Side-chain replacements in a minibinder against endo alpha-1,4 polygalactosaminidase

The target is a bacterial endo alpha-1,4 polygalactosaminidase, an enzyme that cleaves galactosamine polymers. The sequence shown may be one domain of it.

Target: MPAPGTTWQWQLTGTIDTSLDVAMYDIDLFEAPQATIDALRAAGKKVICYFSAGSSEDWRSDASRFPAAALGNPLDGWPGERWLDTRSAGVRDVMKARLDLAVQKRCDGVEPDNVDGYTNGSGFPLTAATQLDYNRFLAAEAHARGLSIGLKNDLDQVRDLVGHFDWALNEECHAYDECEMLTPFIRAGKAVFHAEYVAASQANAVCADTKPLGLSTLIKRLDLDAWRVACP

Starting binder, 78 residues: MQGVRGNPLANFLQFLVRYASQSGDVEKFLSYFEEFVEKYANGEEREEFLEELESLLEFAKKYNPEFYEVAVSYLGSL

A model of the two together, with the target as the first chain:
């Protein structure tokens, strides 16, 4: 379980830069070559494998496995991506298979994305209660496989979920003045991996606010390539 | 979750980059690009939206130049 202040890289596009002096890499479950995962592990890094748990991405090799009735509204700005009915046993079976793939590829943990669909126009009657049920399901299934798991965003449910998740990953809590909502993870001795999409010139101001809270903050570009500015 | 709240162009940039780098399916990309333009390039801000969208397409060159070519050709046909 990573402690507060654990160093990391988040890279979902481009060739992975394996040379960084960080403790953990968060990379794409499907696109990360096996040789890259194995090289990172041989260098003593923890490998976290990203996949979407709350939406269907229609370019993924397993996209046809989602039940048609469980495909909801498109995500705004993501034309090939639809919200999922996370109450569906068929959806949950696909996520179990993705967790099995993470084990097969030798990921140390997972970052299931889009786990706040109940606050979005998914097209299904998702609620706070169904979201908690799904997110606890993901955590239980990850832990049953010996995988660590991070809570991606879902700030309103942090207090309910901090006991089930090993760490958090958050986007833009500084931009929206929400970073205090993540402190239950810090108080539990659990890392918060934090990304902001601001200019490099703003890094010092962001870091001054987030470092006292114990966040591991990166400035990133929206394409999530190798580029980064890490807070000291 | 989707990166940048309430900004369809920034969210589209994330889609463009991931789809160009991970899919490579030019025909499906163009179909989605047309859908995106129809959904968001409306009303009084249409021309400003399209100008900014065209500038974002420069990112496609980095990952898949053919995505850039088909998207710019489509915009020119409007």
């Amino acid at each position: 379980m990573p402690a507060p202040g654990t160093t990391w890289q988040w890279q979902l596009t481009g060739t992975i830069d394996t040379s960084l002096d960080v403790a953990m890499y968060d990379i794409d479950l499907f696109e990360a070559p096996q040789a890259t995962i194995d090289a990172l592990r041989a260098a003593g890094k923890k490998v976290i494998c990203y996949f979407s748990a709350g939406s269907s991405e229609d370019w993924r090799s397993d996209a046809s496995r989602f039940p048609a009735a469980a495909l909801g509204n498109p995500l705004d700005g993501w034309p090939g991506e639809r919200w999922l009915d996370t109450r569906s046993a068929g959806v949950r079976d696909v996520m179990k298979a993705r967790l099995d793939l993470a084990v097969q590829k030798r990921c140390d943990g997972v970052e299931p994305d889009n786990v706040d669909g109940y606050t979005n126009g998914s097209g299904f009657p998702l609620t706070a209660a169904t979201q908690l049920d799904y997110n606890r399901f993901l955590a239980a299934e990850a832990h049953a496989r010996g995988l660590s798991i991070g809570l991606k965003n879902d700030l309103d449910q942090v207090r309910d979920l901090v006991g089930h998740f090993d760490w958090a990953l958050n986007e833009e809590c500084h931009a929206y003045d929400e970073c205090e909502m993540l402190t239950p993870f810090i108080r539990a001795g659990k890392a918060v991996f934090h990304a902001e999409y601001v200019a490099a010139s703003q890094a010092n101001a962001v870091c001054a606010d987030t470092k006292p809270l114990g966040l591991s903050t990166l400035i990133k570009r929206l394409d999530l390539d190798a580029w980064r500015v890490a807070c000291p | 979750m989707q990166g940048v709240r309430g900004n369809p162009l920034a969210n589209f940039l994330q889609f463009l980059v991931r789809y160009a780098s991970q899919s490579g399916d030019v025909e499906k990309f163009l179909s989605y690009f047309e859908e995106f333009v129809e959904k968001y390039a409306n009303g009084e801000e249409r021309e400003e939206f399209l100008e900014e969208l065209e500038s974002l397409l420069e990112f496609a060159k980095k990952y898949n130049p053919e995505f850039y070519e088909v998207a710019v050709s489509y915009l020119g046909s409007l």

The site is mostly loops, including the target's Leu12 to Thr15, Asp58 to Arg60, Leu75 to Gly80 and Leu222 to Leu224, and it mixes aromatic and acidic side chains. The binder meets it with three helices and an N-terminal loop. No binder here was made or tested; all structures and binding effects are computed.

Each step alters the best design so far, called the parent. Replacements are always in the binder.

Step 1. Ser21Pro+Gln22Asp alters the first helix, where Ser21 grazes the target's Thr13, and Gln22 rests on its Glu31 and hydrogen-bonds to its Trp59 and Arg60. With this pair applied, predicted binding weakens greatly. The variant cannot be placed reliably, so its contacts are unknown. Proline may distort the helix and aspartate may be repelled by Glu31, but their effects cannot be separated.

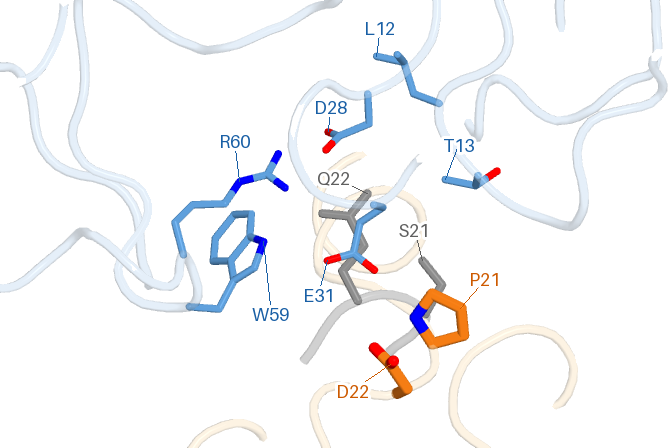
Ser21Pro+Gln22Asp overlaid on the parent's pose near the target's Thr13, Glu31, Trp59 and Arg60, with old side chains gray, new ones orange and target residues blue. Here and below, any dashes link polar atoms that lie close in one sampled model; the text follows the consensus of the predictions, so the two can differ.

Step 2. Phe59Gln replaces a ring in the third helix that only brushes the target's Asp223. Per the model, binding moves downward. Gln59 finds no lasting partner, and the binder's Lys62 loses its salt bridge to Asp223, although the N-terminus gains contacts. The ring may help hold the helix in place, a job for which a flexible polar chain is less suited.

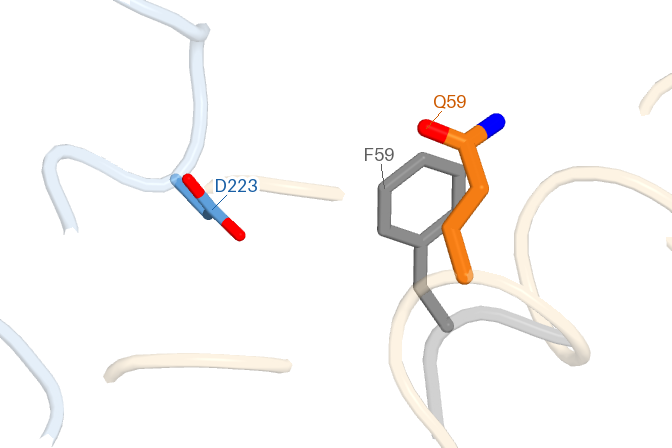
Phe59Gln beside the target's Asp223.

Step 3. Glu52His changes a third-helix residue with no consistent target contact. Carrying it, the binder is predicted to interact more strongly than the parent. His52 lightly touches the target's Leu222. The binder's Met1 gains the target's Trp10, and its Pro8 and Asn11 reach Asp76, while some contacts elsewhere lapse. Removing a negative charge may suit this acidic site, though the contacts offer no clear explanation. This variant becomes the parent.

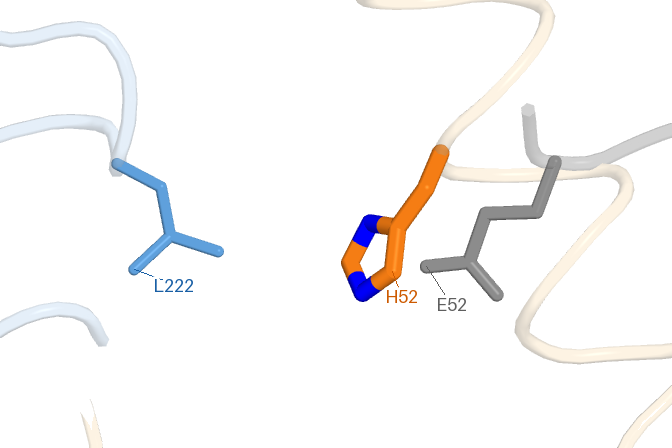
Glu52His beside the target's Leu222.

Step 4. Glu35Thr+Phe59Met alters Glu35, which grazes the target's Pro79 from the second helix, and Phe59, which now lies against the target's Thr13 and Asp223. The modeled complex is strongly destabilized. Thr35 makes no stable contact, and Met59 keeps only Asp223. The binder's Val17 also leaves Thr13. Loss of the ring would fit step 2, but threonine, a poor helix former, may contribute.

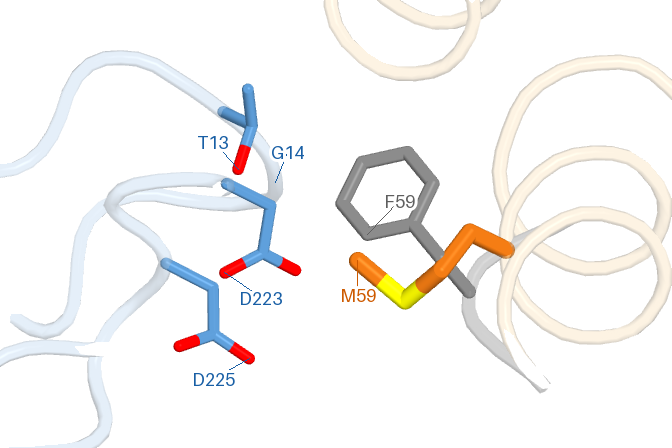
Phe59Met with the target's Thr13, Gly14, Asp223 and Asp225.

Step 5. Phe15Leu+Tyr63Pro replaces two aromatics. Phe15, in the first helix, nestles among the target's Trp59, Trp78, Pro79 and Gly80, and Tyr63, in the third, covers its Gly14. Engineered into the parent, the pair is predicted to loosen binding greatly. Leu15 reaches only Trp78, and Pro63 loses touch with the target. Leucine probably underfills the aromatic patch, and proline may disturb the helix; either could be responsible.

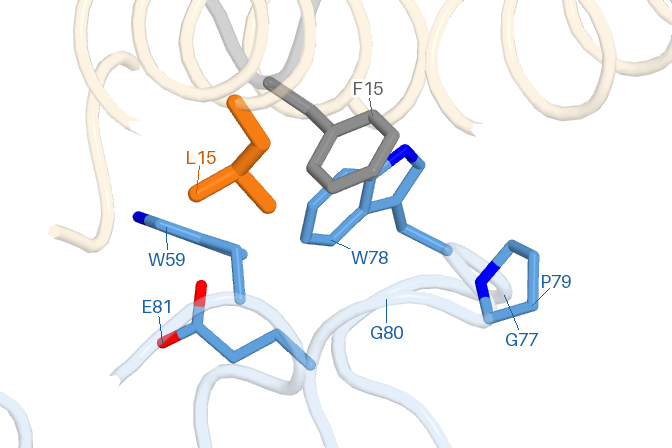
Phe15Leu with the target's Trp59, Trp78, Pro79 and Gly80.

Step 6. Tyr63Leu changes only the residue covering the target's Gly14. With it applied, contact with the target should weaken sharply. Leu63 hardly reaches Gly14, and the binder's Leu13 slips off the target's Leu222. Glycine leaves its backbone exposed, and a flat ring probably covers it better than leucine or proline can.

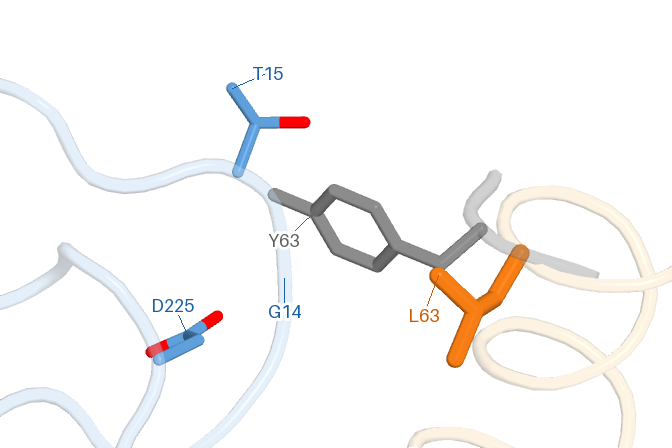
Tyr63Leu with the target's Gly14, Thr15 and Asp225.

Step 7. Gln2Thr shortens an N-terminal residue that hydrogen-bonds to the target's Asp116. Modeled binding moves upward relative to the parent. Thr2 settles against the target's Trp10, Tyr50 and Leu224. The loop rearranges: Met1 trades Trp10 and Leu224 for Leu75, the Gly3 backbone bonds to Glu171, and Val4 meets Tyr197. A compact side chain seems to let the loop seat more closely, provided its shape and polarity fit. The replacement is carried forward.

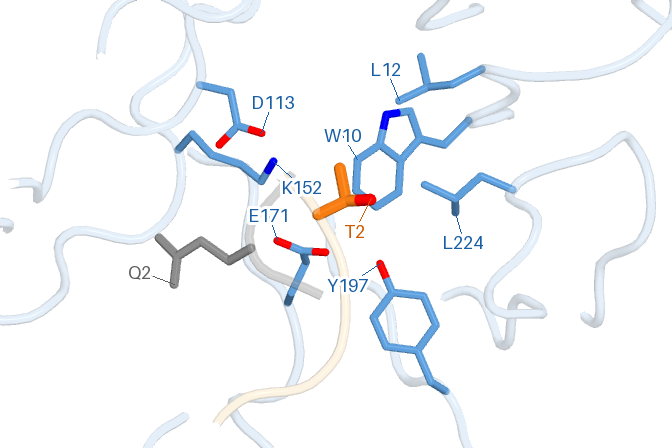
Gln2Thr with the target's Trp10, Glu171, Tyr197 and Leu224.

Step 8. Glu35Met puts a nonpolar chain where glutamate skims the target's Pro79. The binder carrying it forms a predicted interaction that roughly matches the parent's. Met35 skims Pro79 just as lightly, so the charge at this peripheral position appears to matter little. The parent keeps Glu35.

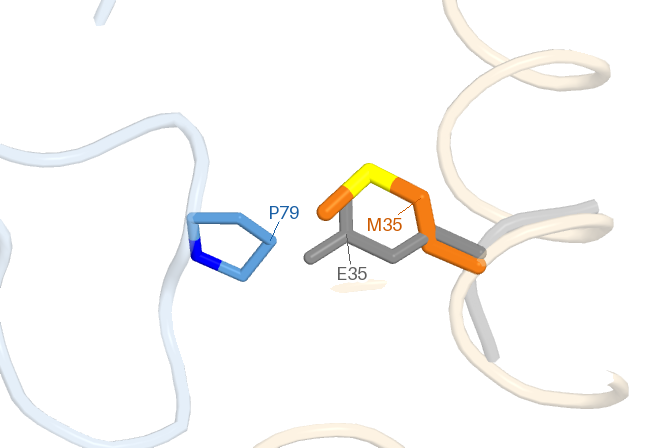
Glu35Met beside the target's Pro79.

Step 9. Phe59Leu replaces the ring that, in this parent, rests on the target's Thr13 and Gly14. In the model, the complex is greatly destabilized. Leu59 merely brushes Asp223, while the binder's Val17 loses Thr13 and its N-terminal loop loses Glu81 and Tyr197. Taken with the glutamine and methionine variants, this suggests that the position needs the ring's size and shape, and that hydrophobicity alone is insufficient.

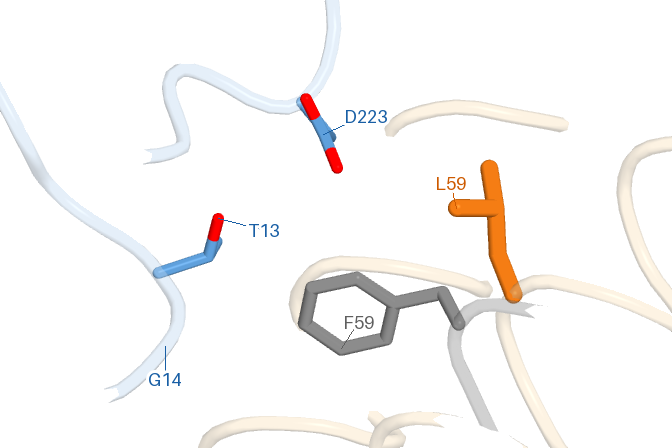
Phe59Leu with the target's Thr13, Gly14 and Asp223.

Step 10. Thr2Val+Tyr32Asn alters Thr2, seated on the target's Trp10, Tyr50 and Leu224, and Tyr32, which hydrogen-bonds to its Asp58 from the second helix and lies on Asp58, Pro79 and Gly80. Introduced into the parent, the pair loosens predicted binding markedly. Val2 shifts to Leu75, its backbone bonding to Asn114, and Met1 loses Leu75, Trp78 and Glu81. Asn32 only grazes Pro79. Threonine's hydroxyl, tyrosine's reach or both may be needed.

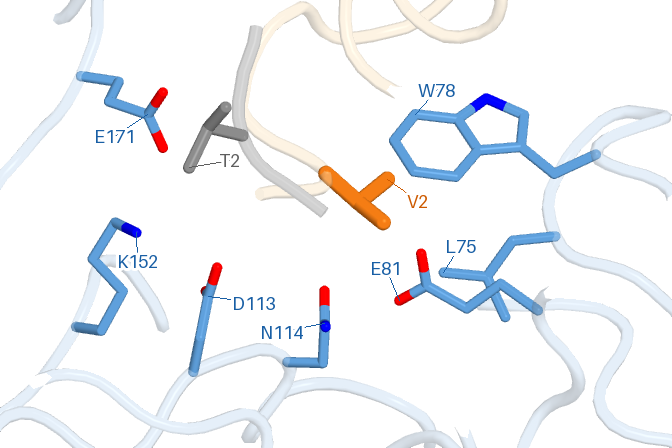
Thr2Val with the target's Leu75, Trp78, Glu81 and Asn114.

Step 11. Pro8Asn+Gln22Asn changes both ends of the first helix. Pro8 touches the target's Asp76, while Gln22 rests on its Glu31 and hydrogen-bonds to Trp59, Arg60 and the Leu12 backbone. With these applied, contact with the target should weaken. Asn8 touches Asp76 and Gly77, but Asn22 keeps only the Glu31 contact. An amide one carbon shorter probably cannot reach the hydrogen-bond partners, although neither replacement is tried alone.

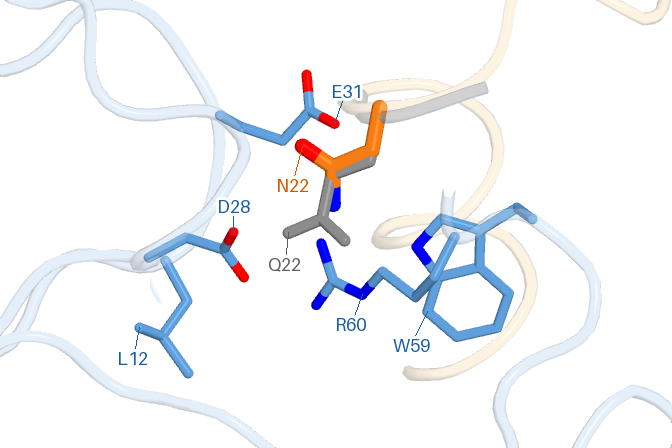
Gln22Asn with the target's Leu12, Glu31, Trp59 and Arg60.

Step 12. Leu13Ala+Ser21Asp also alters the first helix. Leu13 leans on the target's Leu222, and Ser21 touches its Thr13 and hydrogen-bonds to the Gly14 backbone. Per the model, binding moves neither up nor down appreciably. Ala13 gives up Leu222, while Asp21 reproduces serine's contacts. Leucine's contact may be worth little, unless opposing effects cancel. The parent is retained.

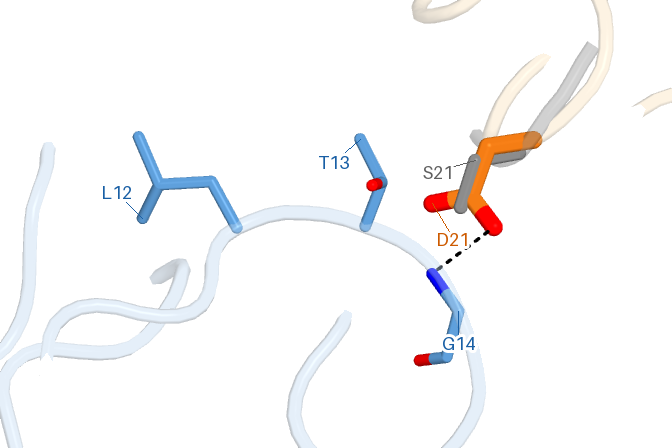
Ser21Asp with the target's Leu12, Thr13 and Gly14.

Step 13. Arg18Leu+Tyr32Leu replaces Arg18, which stretches from the first helix across the target's Leu12, Trp59 and Trp78, and Tyr32, which spans its Asp58, Pro79 and Gly80. Carrying both, the binder is expected to interact far more weakly than the parent. Leu18 only grazes Leu12, Thr13 and Trp59, and Leu32 moves to Trp78, losing the Asp58 hydrogen bond. Leucine probably lacks the reach and polar tip of the originals, though each position's share is unknown.

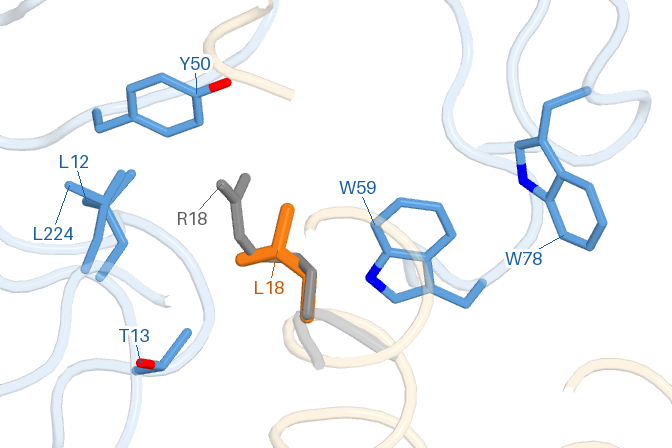
Arg18Leu with the target's Leu12, Thr13, Trp59 and Trp78.

Step 14. Lys61Glu reverses the charge of a third-helix residue that has no regular partner on the target. The modeled complex is essentially unaffected. Glu61 also stays clear of the target, probably facing solvent, where either charge is acceptable. The parent keeps Lys61.

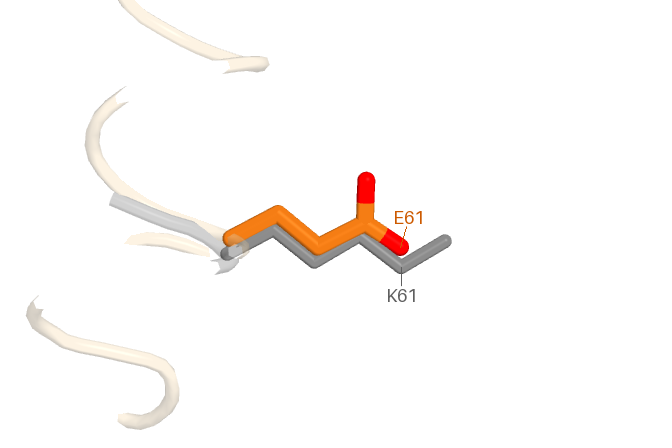
Lys61Glu, with no target residue close enough to be drawn.

Step 15. Lys28Leu replaces a second-helix residue that forms a salt bridge with the target's Asp58. Built into the parent, it is predicted to loosen binding greatly. Leu28 makes no lasting contact. The binder's Gln14 loses Trp78, and its Arg18 leaves Leu12 and Trp78 to pair with Glu57. The Asp58 bridge may therefore help position the first helix as well as supplying attraction.

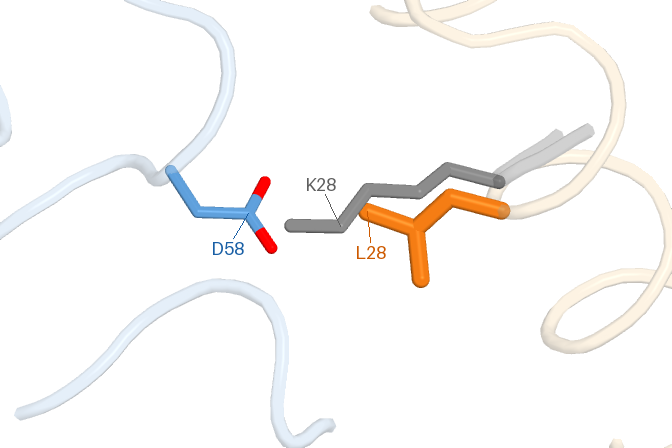
Lys28Leu beside the target's Asp58.

Step 16. Pro8Val+Leu13Tyr changes the first-helix residues resting on the target's Asp76 and Leu222, respectively. With this pair applied, contact with the target should strengthen. Val8 lightly touches Asp76 and Gly77, while Tyr13 keeps Leu222 and adds a hydrogen bond to Asp223. Elsewhere the binder's Tyr19 bonds to Asp58 and Met1 reaches Trp83, though Asn11 and Arg18 shed some packing. Tyrosine may offer a bond that neither leucine nor alanine can, but Val8 could share the credit. Both pass into the parent.

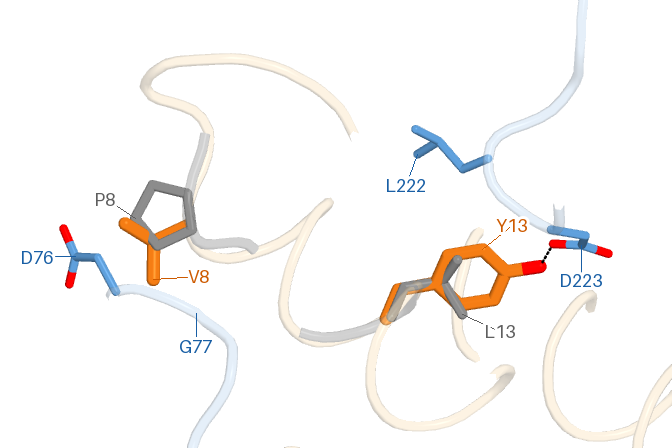
Pro8Val+Leu13Tyr with the target's Asp76, Gly77, Leu222 and Asp223.

Step 17. Phe12His alters a first-helix residue that lies on the target's Pro79 and makes a backbone hydrogen bond with its Gly77. Computed binding stays about level with the parent's. His12 preserves both interactions, presumably because its ring can also cover proline and the backbone bond does not involve the side chain. Phe12 stays.

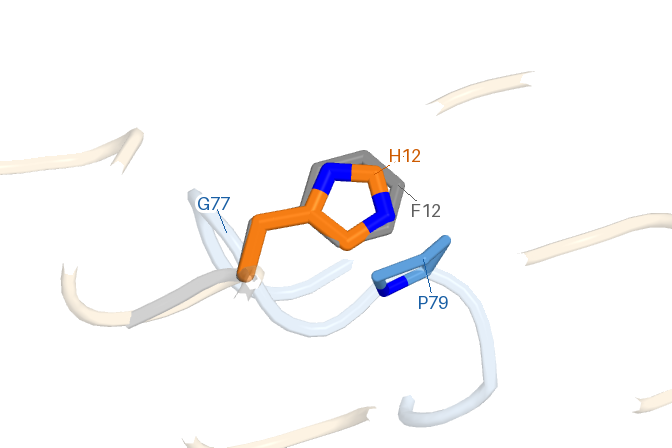
Phe12His with the target's Gly77 and Pro79.

The best design is the one from step 16, carrying Gln2Thr+Pro8Val+Leu13Tyr+Glu52His. Its interface is modeled with confidence, and its predicted binding is far better than that of the starting binder.

Final binder: MTGVRGNVLANFYQFLVRYASQSGDVEKFLSYFEEFVEKYANGEEREEFLEHLESLLEFAKKYNPEFYEVAVSYLGSL

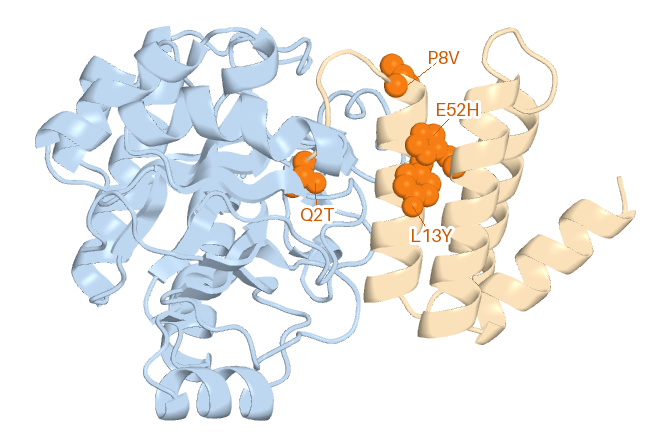
The final complex, with the target pale blue, the binder pale orange and the side chains that differ from the start as orange spheres.

For this target, the predictions favor aromatic rings at binder positions 59 and 63, over the target's Thr13 and Gly14, and a salt bridge from Lys28 to its Asp58. They favor threonine at position 2, against the target's Trp10, Tyr50 and Leu224, in a loop whose backbone bonds to Glu81, Asn114, Glu171 and Glu172. Histidine is preferred to glutamate at 52, though it forms no firm contact.

Paired replacements give less certain support for Phe15 against the target's tryptophans and Pro79, the long Arg18 across its Leu12 and Trp78, and Gln22 reaching its Trp59 and Arg60. The same holds for Tyr32 bonding to the target's Asp58 and for Tyr13, accompanied by Val8, bonding to its Asp223. There is more latitude at binder positions 12, 35 and 61, which accept histidine, methionine and glutamate, respectively.

The predictions argue against trading interface rings for aliphatic chains, shortening polar side chains that reach target partners from the helices, removing the charge at 28, and placing proline at 21 or 63.